Q: The target is the damage-inducible protein from Lactobacillaceae.

Its sequence is: MSHKSLAVVEYLKMNNLTISAAESLTGGLFQSTIVKYPGASKIFEGGFVTYSEWAKTKLLGVPADEIKKFGVVSNEVARSMARGCQHVMGSDIGVGFTGAAGPTTLNGKAIGTAWIGFHFDGKDHSILVNDSSLGRNDFREYCVNVAFKELSHILNMGELGNE

The starting binder is: DDDDEADLIPPEKLERLLEQLGDLVESQQAERPPVVAYNSPLTRAKARQLIRAIKKRFPDVPIRLYIVFKDEPNAEPEFQVNGEGDFN

Predicted starting complex, target first:
Amino acid sequence: MSHKSLAVVEYLKMNNLTISAAESLTGGLFQSTIVKYPGASKIFEGGFVTYSEWAKTKLLGVPADEIKKFGVVSNEVARSMARGCQHVMGSDIGVGFTGAAGPTTLNGKAIGTAWIGFHFDGKDHSILVNDSSLGRNDFREYCVNVAFKELSHILNMGELGNE
Amino acid sequence: DDDDEADLIPPEKLERLLEQLGDLVESQQAERPPVVAYNSPLTRAKARQLIRAIKKRFPDVPIRLYIVFKDEPNAEPEFQVNGEGDFN
Repeated sequence: MSHKSLAVVEYLKMNNLTISAAESLTGGLFQSTIVKYPGASKIFEGGFVTYSEWAKTKLLGVPADEIKKFGVVSNEVARSMARGCQHVMGSDIGVGFTGAAGPTTLNGKAIGTAWIGFHFDGKDHSILVNDSSLGRNDFREYCVNVAFKELSHILNMGELGNE
Repeated sequence: DDDDEADLIPPEKLERLLEQLGDLVESQQAERPPVVAYNSPLTRAKARQLIRAIKKRFPDVPIRLYIVFKDEPNAEPEFQVNGEGDFN
């Protein structure tokens, strides 16, 4: 997985953009990755680890009926988490992570599934992450890396065509 | 490991992915293509199978796909299926 975290952080600093996140399965790893870099305080005020459904509703305003209707691991909840943290923190960008690091079982259908939501410039975007090869912690890291890669696209950081 | 020995992605796994992607396609605005990060290492044949299945199921929808090749796990290529412009 491409590691775009430094490039994204530098871009945010250069463009005076701020970011926040609401993390469930990733447990703070996305935010921890941001603060690895000097000057992170210029772009990062804070964020959330909302590991339970109650915490998502309480801290971010994710509607309880939305969680009931779509499930906590869903496109809709990931987007609501992104919007919620962006709103509370007053950041330019909000990122929401919800998912099951698996495996529950093949019968339980949980083979590493996550949704990552983004809110920027009044617009929502999301990624479906599907994995069957990683252990729990490697899957959490993969989700973080994919989020930074997709942020480079959302921010138009020069992804031109191919690799 | 059984997936590593097969010529194709198992049909049940592929269909579950296409269903989840369908839900994303139905809920997403046209501002940016739906994105799938599929991180099960793929042979080239399995990658072509996945891309063809997405094209068949969503023929008019641009979709961005992150994948991992079994023989080049650090390459992490991007593809845009059914799309135009700067995506790979």

A: Every structure and effect on binding described here comes from computation rather than experiment.

Q: True or false: changing the binder's P to N at position 77 and D to S at position 86 would improve predicted binding.

A: False, the two designs roughly tie. Neither loop position keeps steady contact with the target, before or after. The starting binder remains the reference, the best design so far, on which each trial builds.

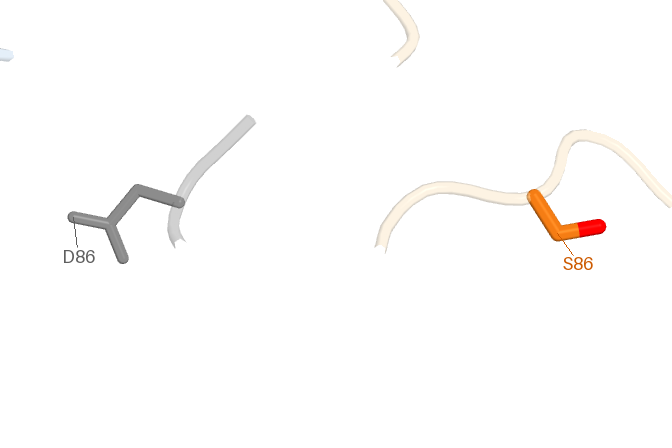
D to S at position 86, with the old side chain gray and the new orange; target residues, blue in close-ups, are too distant to appear. In every panel, a dashed line is a polar contact in that particular model; some don't hold up in repeat predictions, and the text doesn't count them.

Q: Up, down, or flat: predicted binding after L to M at position 21?

A: Far down. Binder L21, in the first helix, only grazes target L128, yet the variant has no reliable bound arrangement. That slight contact doesn't explain the loss.

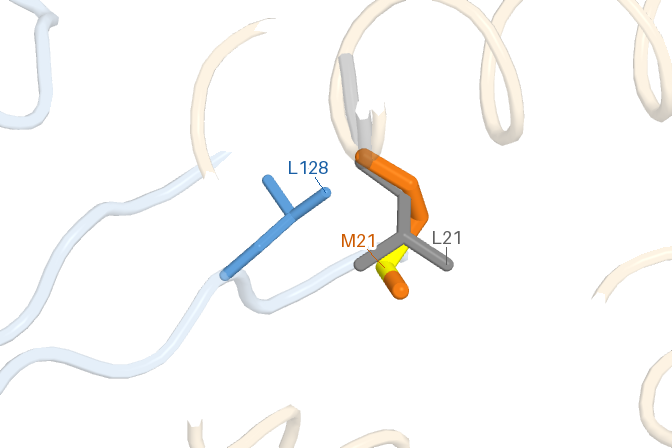
L to M at position 21, overlaid on the reference pose beside target L128.

Q: Does V to L at position 35 improve predicted binding?

A: No, it makes it worse. V35, in the binder's first strand, rests against target I127 and pairs backbones with target L128. With leucine the placement becomes uncertain, perhaps because compact, beta-branched valine suits this strand better.

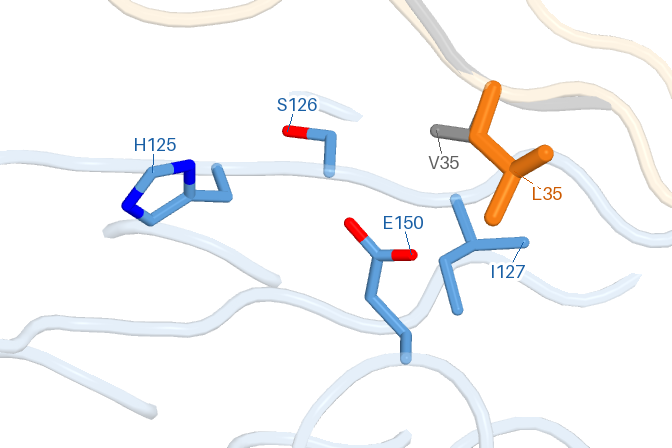
V to L at position 35, with target H125, S126, I127 and E150.

Q: Do S to A at position 27 and Q to S at position 28 compromise recognition of the target?

A: No, predicted recognition is essentially unaffected. Binder loop position 27 trades a hydrogen bond to target N75 for one from its backbone to target R79, while position 28 still just brushes R79. Neither mutation is kept.

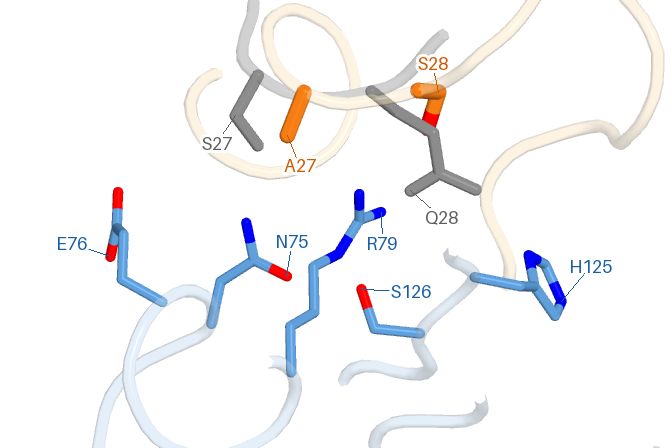
S to A at position 27 and Q to S at position 28, near target N75, R79 and S126.

Q: True or false: L to A at position 17 would beat the reference in predicted binding.

A: False, it would underperform. The binder's helical L17 lies against target N130, which alanine hardly reaches. A new salt bridge from binder K13 to target D131 apparently cannot offset the lost packing.

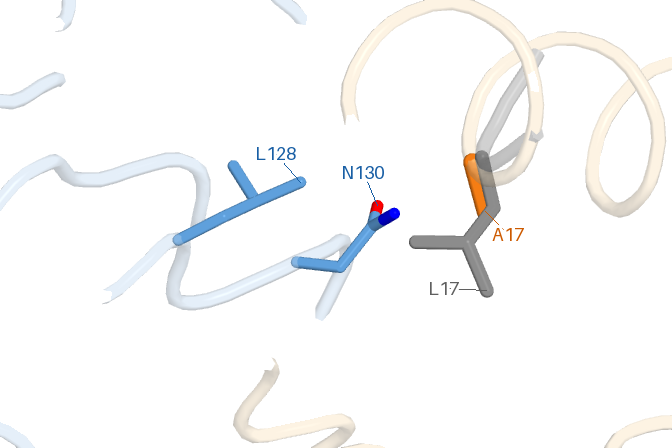
L to A at position 17, with target L128 and N130.

Q: Up, down, or flat: modelled binding after A to Q at position 37 and F to L at position 87?

A: Sharply down. Binder A37 pairs backbones with target L128 and N130 and nestles against target V129, Y142 and V146, while binder F87 has no lasting contact. The variant cannot be placed confidently. Polar glutamine may suit that largely hydrophobic patch poorly, but either mutation could be responsible.

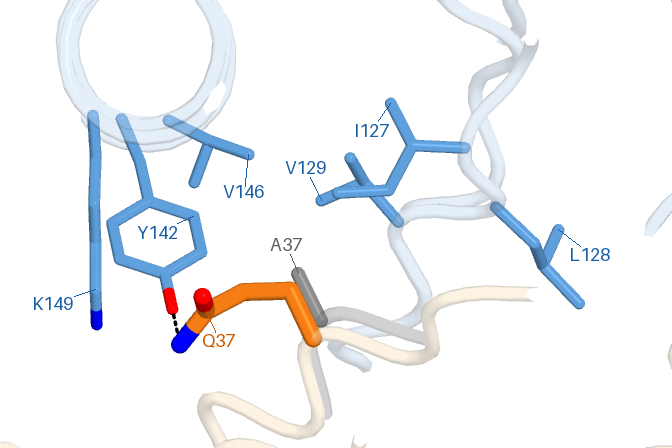
A to Q at position 37, with target V129, Y142 and V146.

Q: Do L to A at position 17 and E to R at position 31 improve predicted binding?

A: No, they make it much worse. In the reference, binder L17 touches target N130 and binder loop residue E31 touches target K123; the variant's contacts are uncertain. The drop exceeds that for alanine alone, possibly because arginine repels that lysine.

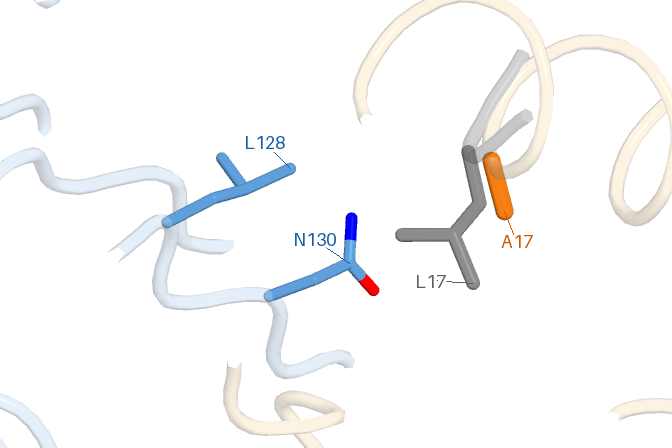
L to A at position 17, overlaid on the reference pose near target L128 and N130.

Q: Do K to E at position 13 and V to H at position 36 compromise recognition?

A: Yes, predicted recognition suffers badly. In the binder, helical K13 hydrogen-bonds to target S132, and strand residue V36 skims target L128. No dependable pose emerges for the variant, and the charge reversal's effect cannot be separated from the histidine's.

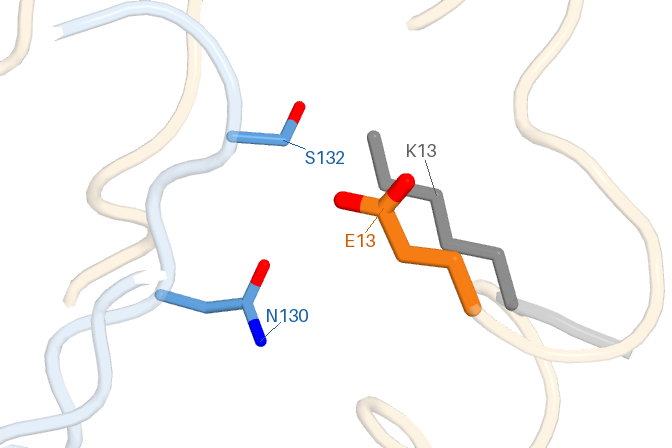
K to E at position 13, overlaid on the reference pose near target N130 and S132.

Q: True or false: Q to R at position 20 would outperform the reference in computed binding.

A: False, it would do worse. The binder's helical Q20 leans on target L128, and arginine leaves the pose unresolved. A charged group may be unwelcome beside that leucine.

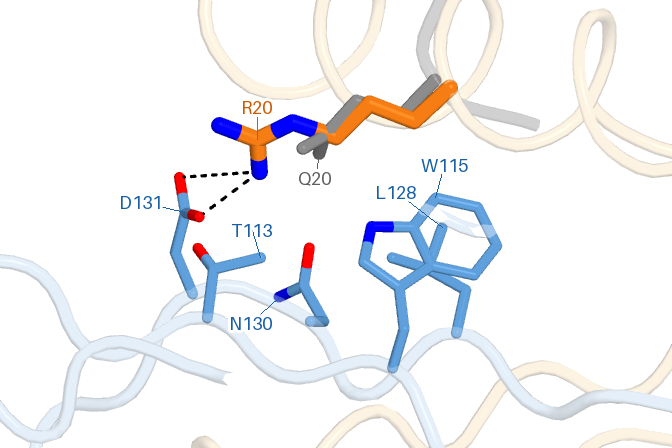
Q to R at position 20, with target T113, W115 and L128.

Q: Up, down, or flat: expected binding after N to K at position 39 and E to R at position 76?

A: Down. Binder strand residue N39 hydrogen-bonds to target D131 and, through its backbone, to target N130 and S133. Binder E76, in a loop, bonds through its backbone to target K149. The variant's placement is doubtful; losing asparagine's fit or adding positive charge near K149 could each matter.

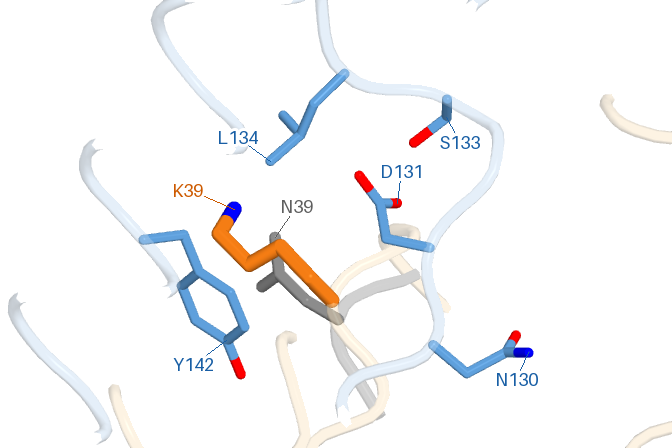
N to K at position 39, with target N130, D131, S133 and Y142.

Q: Do Y to I at position 38 and N to S at position 88 improve predicted binding?

A: No, they're roughly neutral, and neither is kept. Binder Y38 sits against target N130, whereas isoleucine only brushes target N130 and Y142, suggesting the ring is dispensable. The binder's last residue makes no steady contact either way.

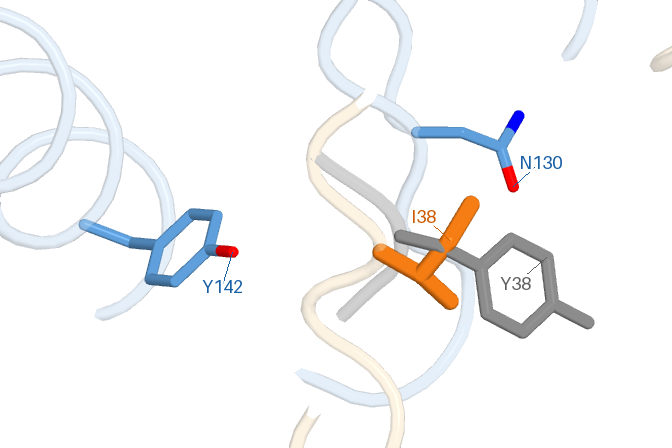
Y to I at position 38, with target N130 and Y142.

Q: Do D to N at position 3 and A to Y at position 37 compromise recognition?

A: No, predicted recognition improves, and this becomes the reference. Binder Y37 keeps the backbone pairing and alanine's packing partners, reaches target I127, K149 and E150, and hydrogen-bonds to E150. Binder Y66 meanwhile gives up target V146 and E150. Position 3 has no persistent contact, so the ring covering this patch is the likelier cause, though it isn't tested alone.

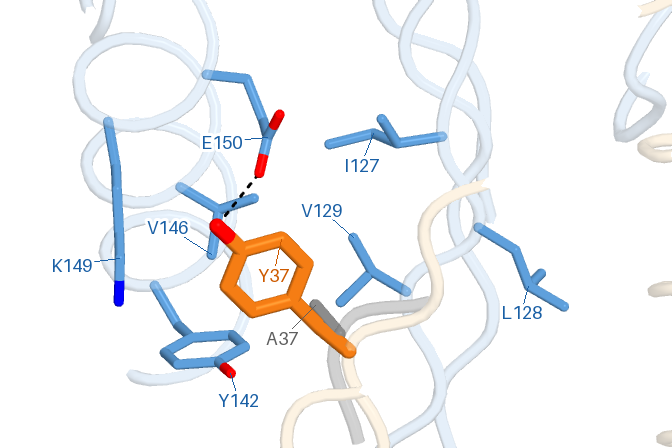
A to Y at position 37, with target I127, V129, Y142, V146, K149 and E150.

Q: True or false: L to F at position 17 with Q to L at position 20 would surpass this reference in predicted binding.

A: True, and both carry forward. Binder F17 presses against target N130, which leucine only grazed in the preceding reference. Binder L20 retains glutamine's contacts with target W115 and L128, and binder D23 now meets W115 too. Fuller packing and a better hydrophobic match plausibly help, but their shares are unknown.

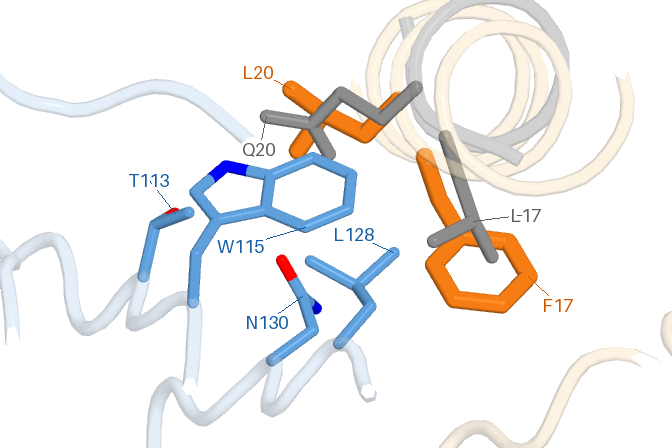
L to F at position 17 and Q to L at position 20, with target W115, L128 and N130.

Q: Up, down, or flat: predicted binding after N to A at position 39?

A: Steeply down. Alanine keeps the backbone pairing with target N130 and still touches target Y142, but loses target D131 and S133. Binder S40 and P41 also release target S132 and S133. Asparagine's amide therefore seems to anchor the adjoining loop.

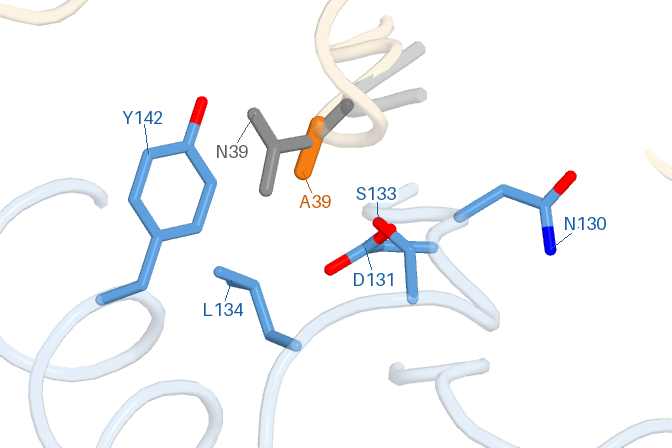
N to A at position 39, with target N130, D131, S133 and Y142.

Q: Does Q to D at position 28 improve modelled binding?

A: Yes, and it joins the reference. Binder Q28 hydrogen-bonds to target R79 and S126, whereas D28 bonds to R79 through its backbone. Binder Q29 takes over the S126 bond, and binder D23 and L24 gain contacts with target N75 and I127, respectively. The loop may settle better, and negative charge may suit R79, though no salt bridge appears.

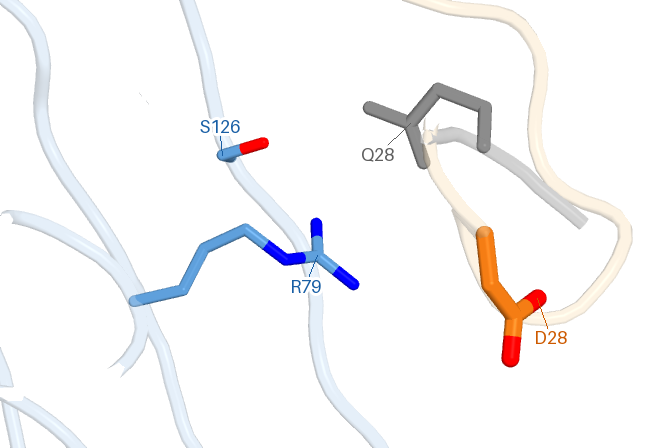
Q to D at position 28, with target R79 and S126.

Q: Do V to K at position 35 and N to F at position 39 compromise recognition?

A: Yes, predicted recognition is severely compromised, and no trustworthy pose remains. Lysine would put charge against target I127, and phenylalanine cannot reproduce asparagine's hydrogen bond to target D131. Either could explain the loss.

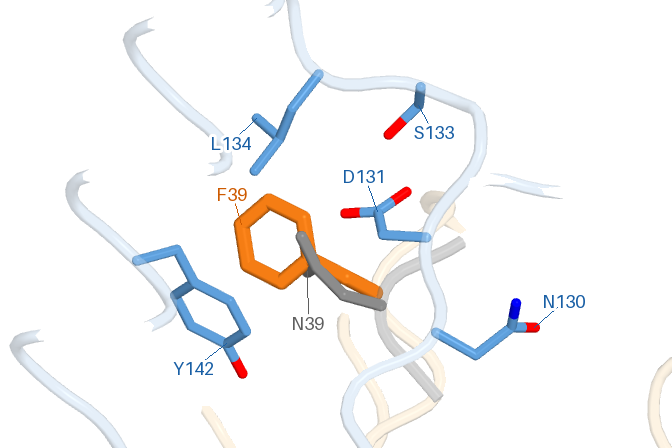
N to F at position 39, with target N130, D131, S133 and Y142.

Q: Which design is best overall?

A: The binder carrying N3, F17, L20, D28 and Y37. It has a confidently modelled interface and is predicted to bind far better than the start.

Its sequence is: DDNDEADLIPPEKLERFLELLGDLVESDQAERPPVVYYNSPLTRAKARQLIRAIKKRFPDVPIRLYIVFKDEPNAEPEFQVNGEGDFN

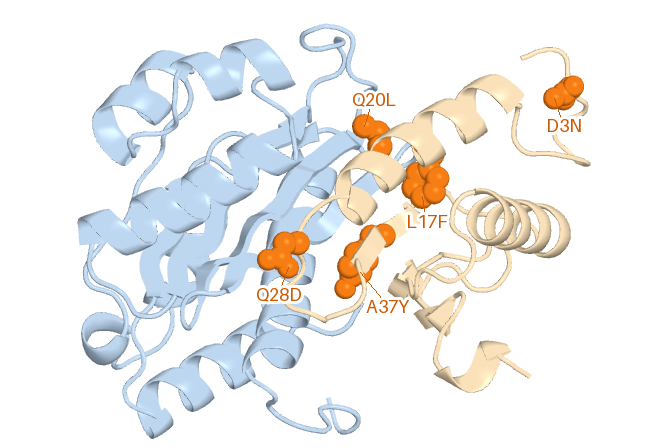
The final complex, with the target pale blue, the binder pale orange and the changed side chains as orange spheres.

Q: What does this target want from a binder?

A: The predictions favor a strand paired with the backbone of target L128 and N130. Along it, they prefer compact binder V35 against target I127, aromatic binder Y37 over target V129 and V146, and the amide of binder N39 at target D131. The tyrosine's bond to target E150 is absent from the final model, so its packing may matter more.

On the binder's helix, they favor bulky F17 against target N130 together with hydrophobic L20 against target W115 and L128, and in the following loop, aspartate at position 28 near target R79. They argue against replacing binder L21, V35 or N39, shrinking position 17, or putting arginine at position 20 or, probably, 31.